Student: What chemical problem does this site on a protein adenylyltransferase pose for an antibody Fv?

Target: MSKEEIFEKIARLLKNRGVRKVAVFGSYVRGEEKPESDIDIIVEFSERKSLLELVKIERELSEVLGIKVDLLTEKSISPYLIDTIKREMKVIYG

Starting Fv: VH: QVQLVQSGAEVKKPGASVKVSCKASGYTFDDELYNWMRQAPGQGLEWMGWIFYYDGKTTYADKFQGRVTFTLDTSISTAYMELSRLRSDDTAVYYCARKDDDGVPAFAYWGQGTLVTVSS VL: DVVMTQSPLSLPVTLGQPASISCRSSQSLVYKYGVSFLHWYLQKPGQSPQLLIYLASFRYSGVPDRFSGSGSGTDFTLKISRVEAEDVGVYYCMQGLERPYTFGQGTKLEIK

The predicted pose of the binder on its target:
């Protein structure tokens, strides 16, 4: 599965769960990913999600992709890192 | 509500194959994993694998790898499980199941089960 | 594979009395946020399994509040505060964290 196919699949799956914006960052954007690398995703939901809902969504993504997914919201990211992530991220939906 | 309706009971001889259907109705189902389990008479449940409805990608439990095939016919909202080279210890009730969408990561919807009997 | 071990395997109970079923996993089932991927199902006689409890402690929709789940990590308990005739069947725990997903052996609950 190409990176473009992975990103399209992520965008589709998250679109169905009420997202406004989806971006990828980290090793998959920098081309540094290894077979065991997580795919790092930052999402903005239209409505607040519970921690249980986030766990379900993250596990579903990981299962259908076959790639370990780290699903984050902007509020869950350290203030020291958020600006760096926003500069490197690739918006795939929104 | 999602309903999963499976095909009827089958009697097969050793060495044959069986194909069980699981038709979904209610919600359609295009971004869910459809799981297959089986239960031998008087025994517990055993997970066989899943198929992702959207792209048809499959995952099989190692025990069934090489003998089981999951497929879809999206035009009739149906998942299939085919088990080949049947043995008498494949006699079991076979179930399809899927998770609920509402933050519940467990099998909320189960088919009624399909008894497959393998006897000489 | 993660081994799920239930105790007891047979549970005769008097109507109206409490019941308790134990489930242990060979590995921790803890995921992010302290969530344990342990689920409980009831299979009534002649029926397919039905979901009772998910993520160790959350009742699925429509499940009576006499059912409760507790535990984390490797040790889990299902309790029924007052057993009713409709509670007869086989109870299974299942882990949903690591493939292959695995079930306990089942606990057969019967009315004395």
């Amino acid at each position: 599965m190409s990176k473009e196919e992975i990103f399209e699949k992520i965008a589709r799956l998250l679109k169905n769960r009420g997202v406004r914006k989806v971006a990828v960052f980290g090793s998959y954007v920098r081309g540094e990913e290894k077979p065991e690398s997580d795919i790092d995703i930052i999402v903005e939901f239209s409505e607040r999600k519970s921690l249980l809902e986030l766990v379900k969504i993250e596990r579903e993504l990981s299962e259908v992709l076959g790639i370990k997914v780290d699903l984050l919201t902007e509020k869950s990211i350290s203030p020291y890192l958020i600006d760096t992530i926003k500069r490197e991220m690739k918006v795939i939906y929104g | 509500q999602v309903q999963l309706v499976q095909s009827g009971a089958e009697v097969k001889k050793p060495g044959a194959s069986v194909k069980v259907s699981c038709k979904a109705s209610g919600y359609t189902f295009d971004d869910e994993l459809y799981n297959w389990m089986r239960q031998a008479p008087g025994q517990g449940l055993e997970w066989m694998g899943w198929i992702f409805y959207y792209d048809g990608k499959t995952t099989y439990a190692d025990k069934f790898q090489g003998r089981v095939t999951f497929t879809l016919d999206t035009s009739i909202s149906t998942a299939y499980m085919e088990l080949s080279r049947l043995r008498s210890d494949d006699t079991a009730v076979y179930y399809c199941a899927r998770k609920d969408d509402d933050g519940v990561p467990a099998f909320a919807y189960w088919g009624q089960g399909t008894l497959v009997t393998v006897s000489s | 594979d993660v081994v799920m071990t239930q105790s007891p395997l047979s549970l005769p109970v008097t109507l109206g009395q409490p019941a308790s079923i134990s489930c242990r996993s060979s590995q921790s089932l803890v995921y992010k946020y302290g969530v344990s991927f342990l689920h409980w199902y009831l299979q009534k006689p002649g029926q397919s399994p039905q979901l009772l409890i998910y993520l160790a402690s959350f009742r699925y929709s429509g499940v009576p509040d006499r059912f409760s789940g507790s535990g984390s990590g490797t040790d889990f308990t299902l309790k029924i505060s007052r057993v009713e005739a409709e509670d007869v069947g086989v109870y299974y725990c299942m882990q949903g964290l690591e493939r292959p997903y695995t079930f306990g052996q089942g606990t057969k609950l019967e009315i004395k």

Tutor: Its largely helical surface mixes leucines and valines with both acidic and basic side chains, so a binder must cover greasy patches without burying unpaired charges. Every structure and binding outcome here is computed, not measured. Numbering runs sequentially along each chain.

Student: What comes of heavy-chain D100→Y and V104→L?

Tutor: The calculation is about indifferent, so the parent sequence stays. Position 100 loses its backbone hydrogen bond to target K56, suggesting that bond matters little, while either residue at 104 only grazes K56.

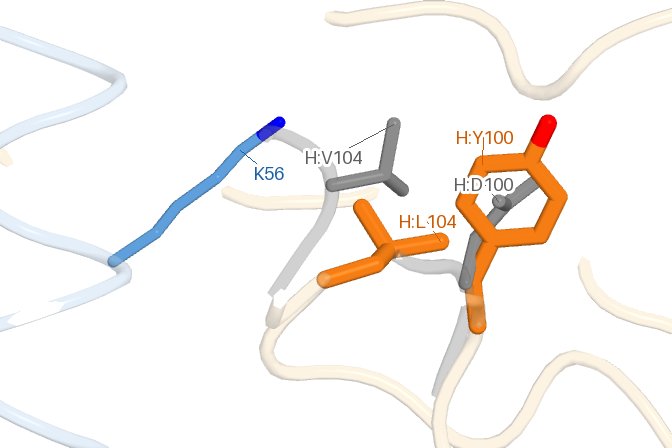
Heavy-chain D100→Y and V104→L near target K56, with old side chains gray, new ones orange and target residues blue. In every panel, a dashed line is a polar contact in that particular model; only those that persist from model to model count as bonds in the text.

Student: And heavy-chain E32→H, L33→Y, W50→N and D100→K?

Tutor: That design is disfavored, with no reliable placement on the target. In the parent sequence, L33 and W50 rest against target E63, and L33 also against V64. Reshaping that surface may outweigh removing E32's repulsion with target E60.

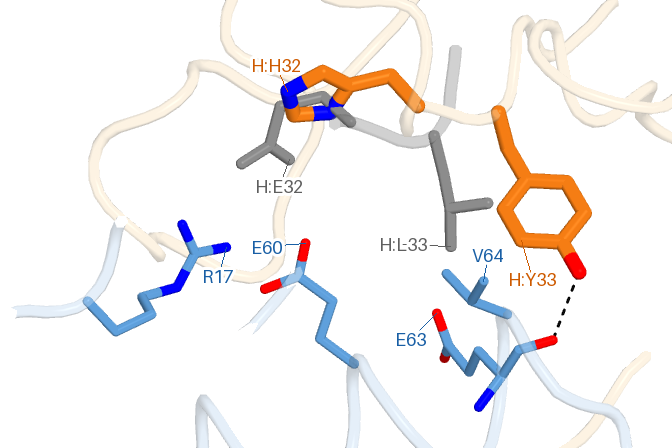
Heavy-chain L33→Y and E32→H with target R17, E60, E63 and V64.

Student: What about light-chain Y33→I and F58→D?

Tutor: It is neither favored nor disfavored, and is not kept. Isoleucine covers target L51 and V55 as tyrosine does. Position 58 leaves target L52, and light-chain F37 leaves V55, at no evident net cost.

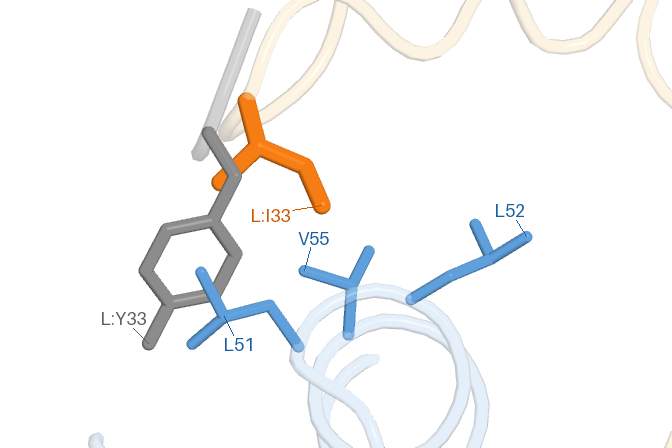
Light-chain Y33→I beside target L51, L52 and V55.

Student: Heavy-chain D101→F with light-chain L97→D?

Tutor: The calculation favors this pair, and both enter the parent sequence. Light-chain 97 trades a backbone hydrogen bond to target R59 for a salt bridge. Heavy-chain D101 only brushes target K56, and F101 has no stable partner in this model. Charge pairing may help, but neither edit is isolated.

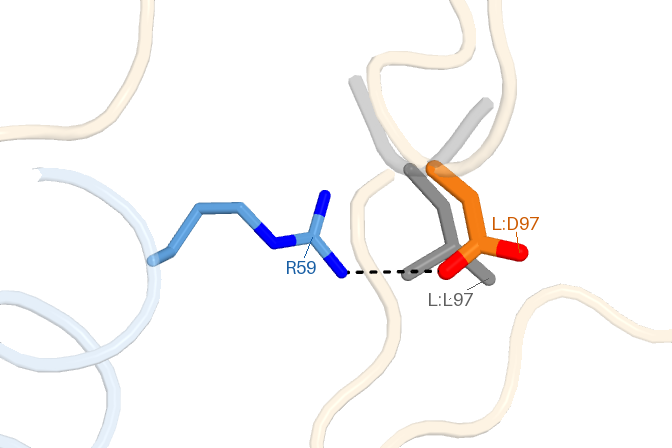
Light-chain L97→D beside target R59.

Student: How about heavy-chain F52→Y and D55→K, with light-chain Y31→G and D97→I?

Tutor: It is strongly disfavored, and its pose is uncertain. The edits remove the acids pairing with target K9 and R59, plus the tyrosine that covers target V55 and hydrogen-bonds to E58. A lysine facing K9 could add repulsion.

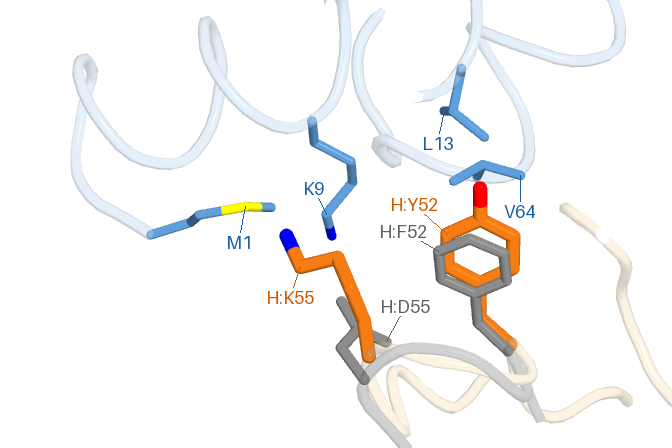
Heavy-chain F52→Y and D55→K, overlaid on the parent pose, with target K9, L13 and V64.

Student: Heavy-chain Y54→E and light-chain F37→D?

Tutor: The calculation strongly disfavors them and settles on no trustworthy pose. Y54 ordinarily lies against target R12, and F37 against V55 and R59. Acids complement arginine's charge, but probably cannot replace a ring's broad packing surface.

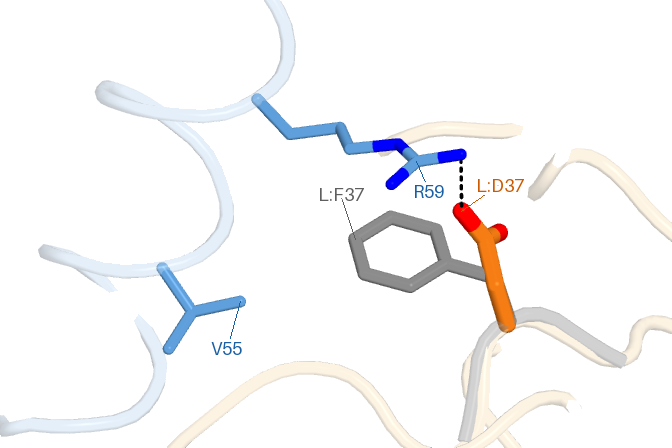
Light-chain F37→D with target V55 and R59.

Student: What of heavy-chain W50→H and G103→Y, with light-chain V35→L and F37→Q?

Tutor: This too is strongly disfavored, leaving no dependable new contacts to read. Losing W50's packing on target E63 and F37's on V55 and R59 could contribute, as could tyrosine crowding target K56.

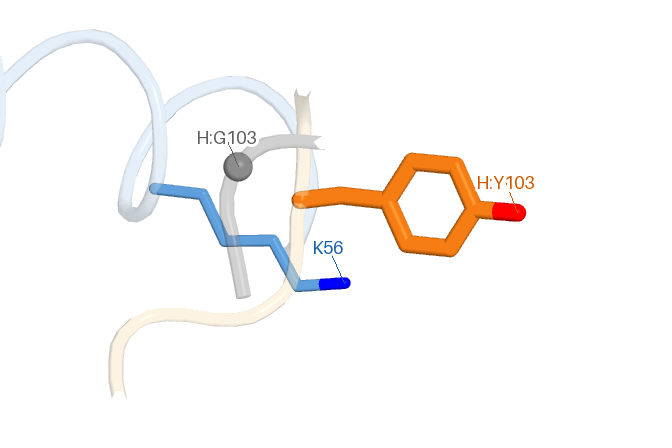
Heavy-chain G103→Y, overlaid on the parent pose, near target K56.

Student: And light-chain V35→M with Y101→K?

Tutor: The pair is disfavored. Methionine extends from target V55 to L51 and L52, and lysine turns a hydrogen bond to target E63 into a salt bridge. But that lysine also approaches positive target R59, and heavy-chain D31 loses its contacts with target R12 and L13, plausibly outweighing the gains.

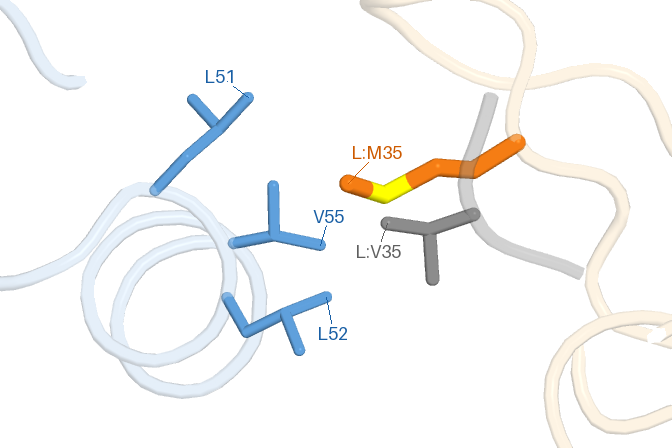
Light-chain V35→M among target L51, L52 and V55.

Student: Heavy-chain Y54→D and D55→W, plus light-chain F37→R and F58→W?

Tutor: The calculation heavily disfavors this design and cannot place it confidently. It gives up the salt bridge to target K9 and ring packing on R12 and R59, and may set an arginine against R59.

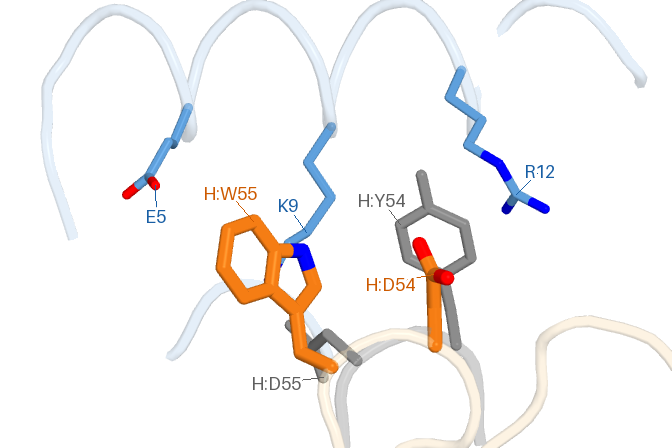
Heavy-chain D55→W and Y54→D, overlaid on the parent pose, with target E5, K9 and R12.

Student: What about light-chain Y60→F and G96→S?

Tutor: This design is favored and becomes the parent sequence. Local contacts do not explain it: position 60 still has no stable partner, and 96 keeps its backbone hydrogen bond to target R59. Heavy-chain shifts may matter, as K99 pairs with target E60, E32's repulsion with E60 disappears, and F101 reaches target L13.

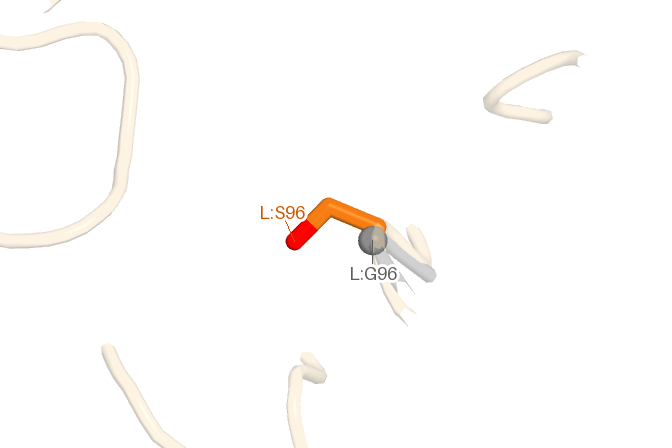
Light-chain G96→S, with no target residue near enough to draw.

Student: Heavy-chain K99→R with light-chain D97→L?

Tutor: Together they are disfavored. Arginine preserves the salt bridges to target E60 and E63, while leucine keeps only the backbone bond to R59. Elsewhere, heavy-chain D31 lets go of target R17 and heavy-chain F101 of L13, so the cost may be indirect.

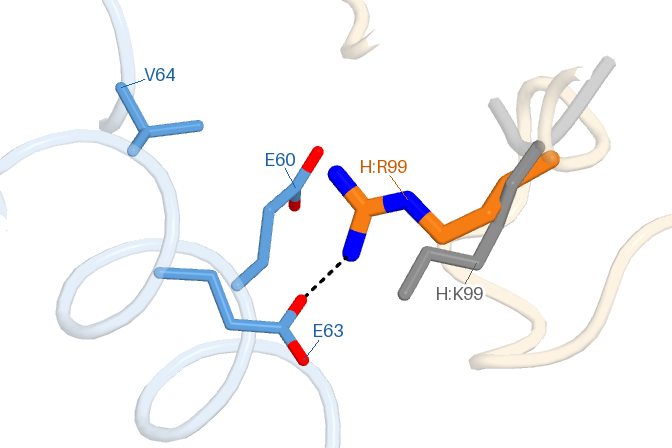
Heavy-chain K99→R with target E60, E63 and V64.

Student: How do heavy-chain Y54→D, K99→R and F101→I fare with light-chain Y33→I?

Tutor: They are strongly disfavored. In the parent sequence, F101 nestles against target L13, R17, E60 and L61; isoleucine holds none of these, probably a costly loss. R99 bridges to target E63 but not E60. D54 does pair with target R12, and I33 retains the packing on L51 and V55.

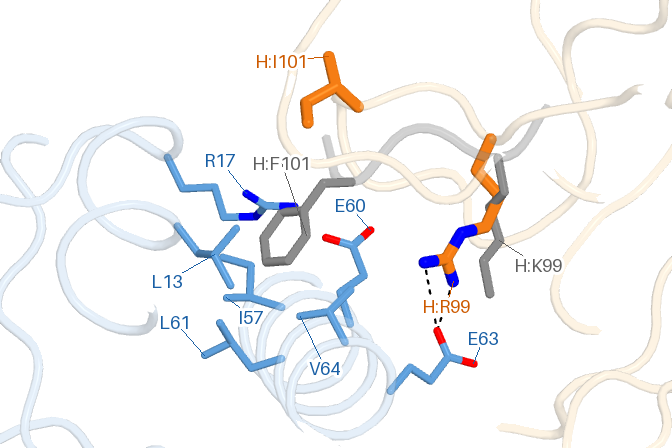
Heavy-chain F101→I and K99→R with target L13, R17, E60, L61 and E63.

Student: And heavy-chain K99→R with light-chain F37→Y?

Tutor: The calculation disfavors it. R99 keeps both salt bridges, but Y37 covers target R59 without V55, and heavy-chain D31 again loses target R17. Even conservative edits seem able to disturb the wider fit.

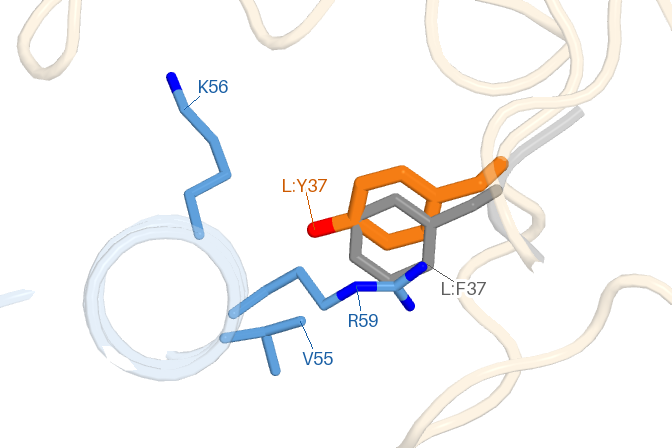
Light-chain F37→Y beside target V55, K56 and R59.

Student: Heavy-chain Y54→D with light-chain F37→V?

Tutor: This is disfavored by a wide margin. D54 gains a salt bridge to target R12 while heavy-chain D31 loses its own, and V37 reaches target R59 but not V55. Giving up two rings merely to move a charge pair looks like a poor trade.

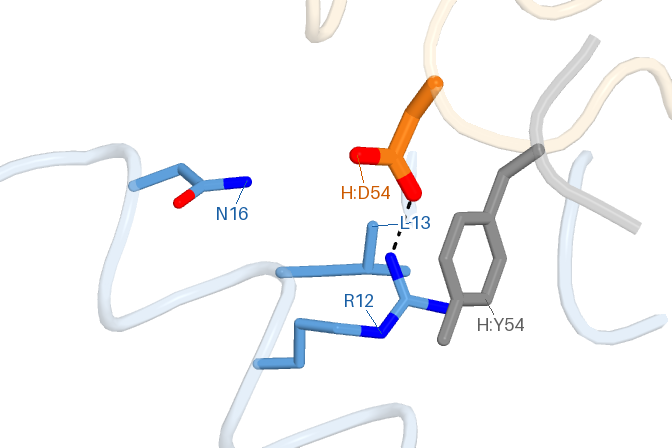
Heavy-chain Y54→D with target R12, L13 and N16.

Student: What about heavy-chain E32→A, Y54→F and G103→S, with light-chain D97→L?

Tutor: The calculation favors the set, and all four carry forward. F54 covers target L13 as well as R12, and S103 makes a backbone hydrogen bond to target K56, which glycine only skims. A32 removes an acid lacking a stable target partner. L97 surrenders the salt bridge to target R59, so that bridge appears dispensable here. No single edit can take the credit.

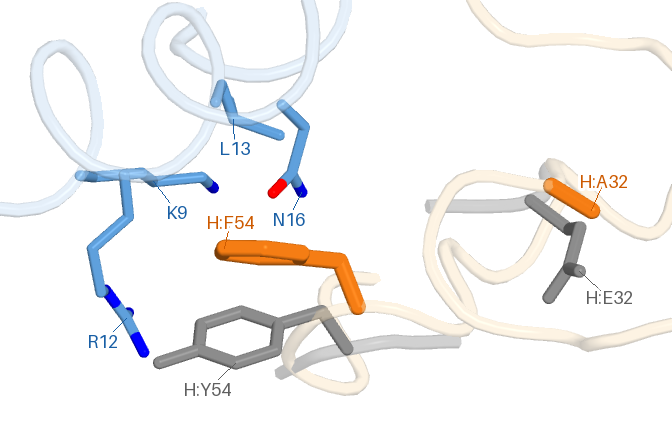
Heavy-chain Y54→F and E32→A with target K9, R12, L13 and N16.

Student: Heavy-chain D31→F and light-chain F58→N?

Tutor: That design is disfavored. F31 lies against target R12, L13 and R17 but forfeits the salt bridge to R17, while N58 hardly reaches target L52, which F58 covers. Either loss could outweigh the added packing.

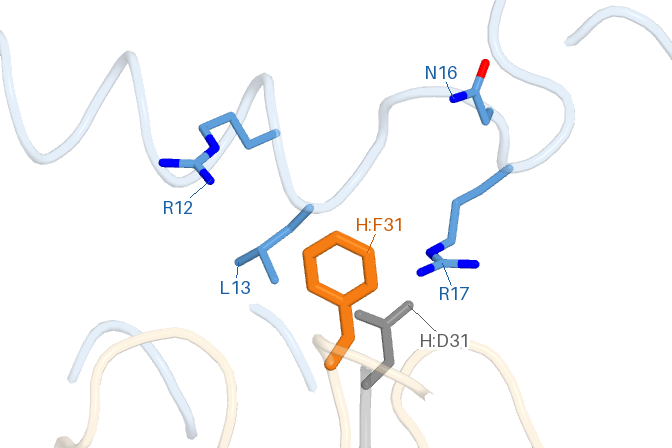
Heavy-chain D31→F among target R12, L13, N16 and R17.

Student: Which design stands best overall?

Tutor: The one carrying heavy-chain E32→A, Y54→F, D101→F and G103→S, with light-chain Y60→F and G96→S; light-chain 97 is back to leucine. The calculation strongly favors it over the start and is confident of its interface.

Its sequence: VH: QVQLVQSGAEVKKPGASVKVSCKASGYTFDDALYNWMRQAPGQGLEWMGWIFYFDGKTTYADKFQGRVTFTLDTSISTAYMELSRLRSDDTAVYYCARKDFDSVPAFAYWGQGTLVTVSS VL: DVVMTQSPLSLPVTLGQPASISCRSSQSLVYKYGVSFLHWYLQKPGQSPQLLIYLASFRFSGVPDRFSGSGSGTDFTLKISRVEAEDVGVYYCMQSLERPYTFGQGTKLEIK

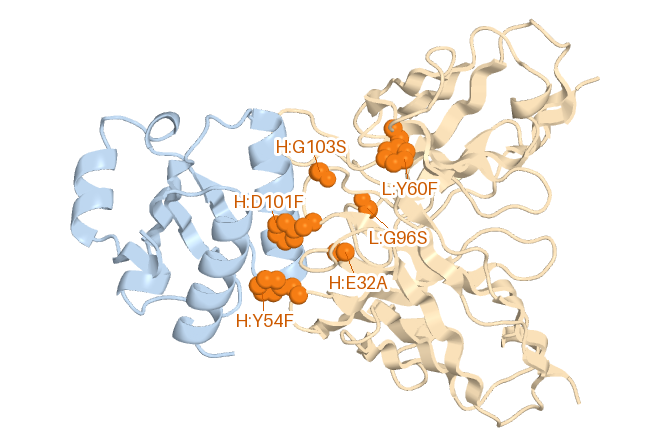
The final complex, target pale blue and binder pale orange, with side chains differing from the start as orange spheres.

Student: So what does this target want from a binder?

Tutor: The predictions favor aromatic packing flanked by matched charges. In the heavy chain, that means rings at 50, 52, 54 and 101 around target L13 and V64, acids at 31 and 102 for target R17 and at 55 for K9, and lysine at 99 for E60. Heavy-chain S103 adds a backbone bond to target K56.

In the light chain, they favor Y31 and F37 against target R59, hydrophobic side chains at 33, 35 and 58 over target L51, L52 and V55, K32 for target E58 and D70, and Y101 for E63. Positions 96 and 97 hold target R59 through backbone bonds.

Because the edits come in groups, the cautions are inferences: avoid trading heavy-chain 54's or light-chain 37's ring for a small or charged group, shrinking heavy-chain F101, putting arginine at heavy-chain 99, or placing positive charge beside target K9 or R59.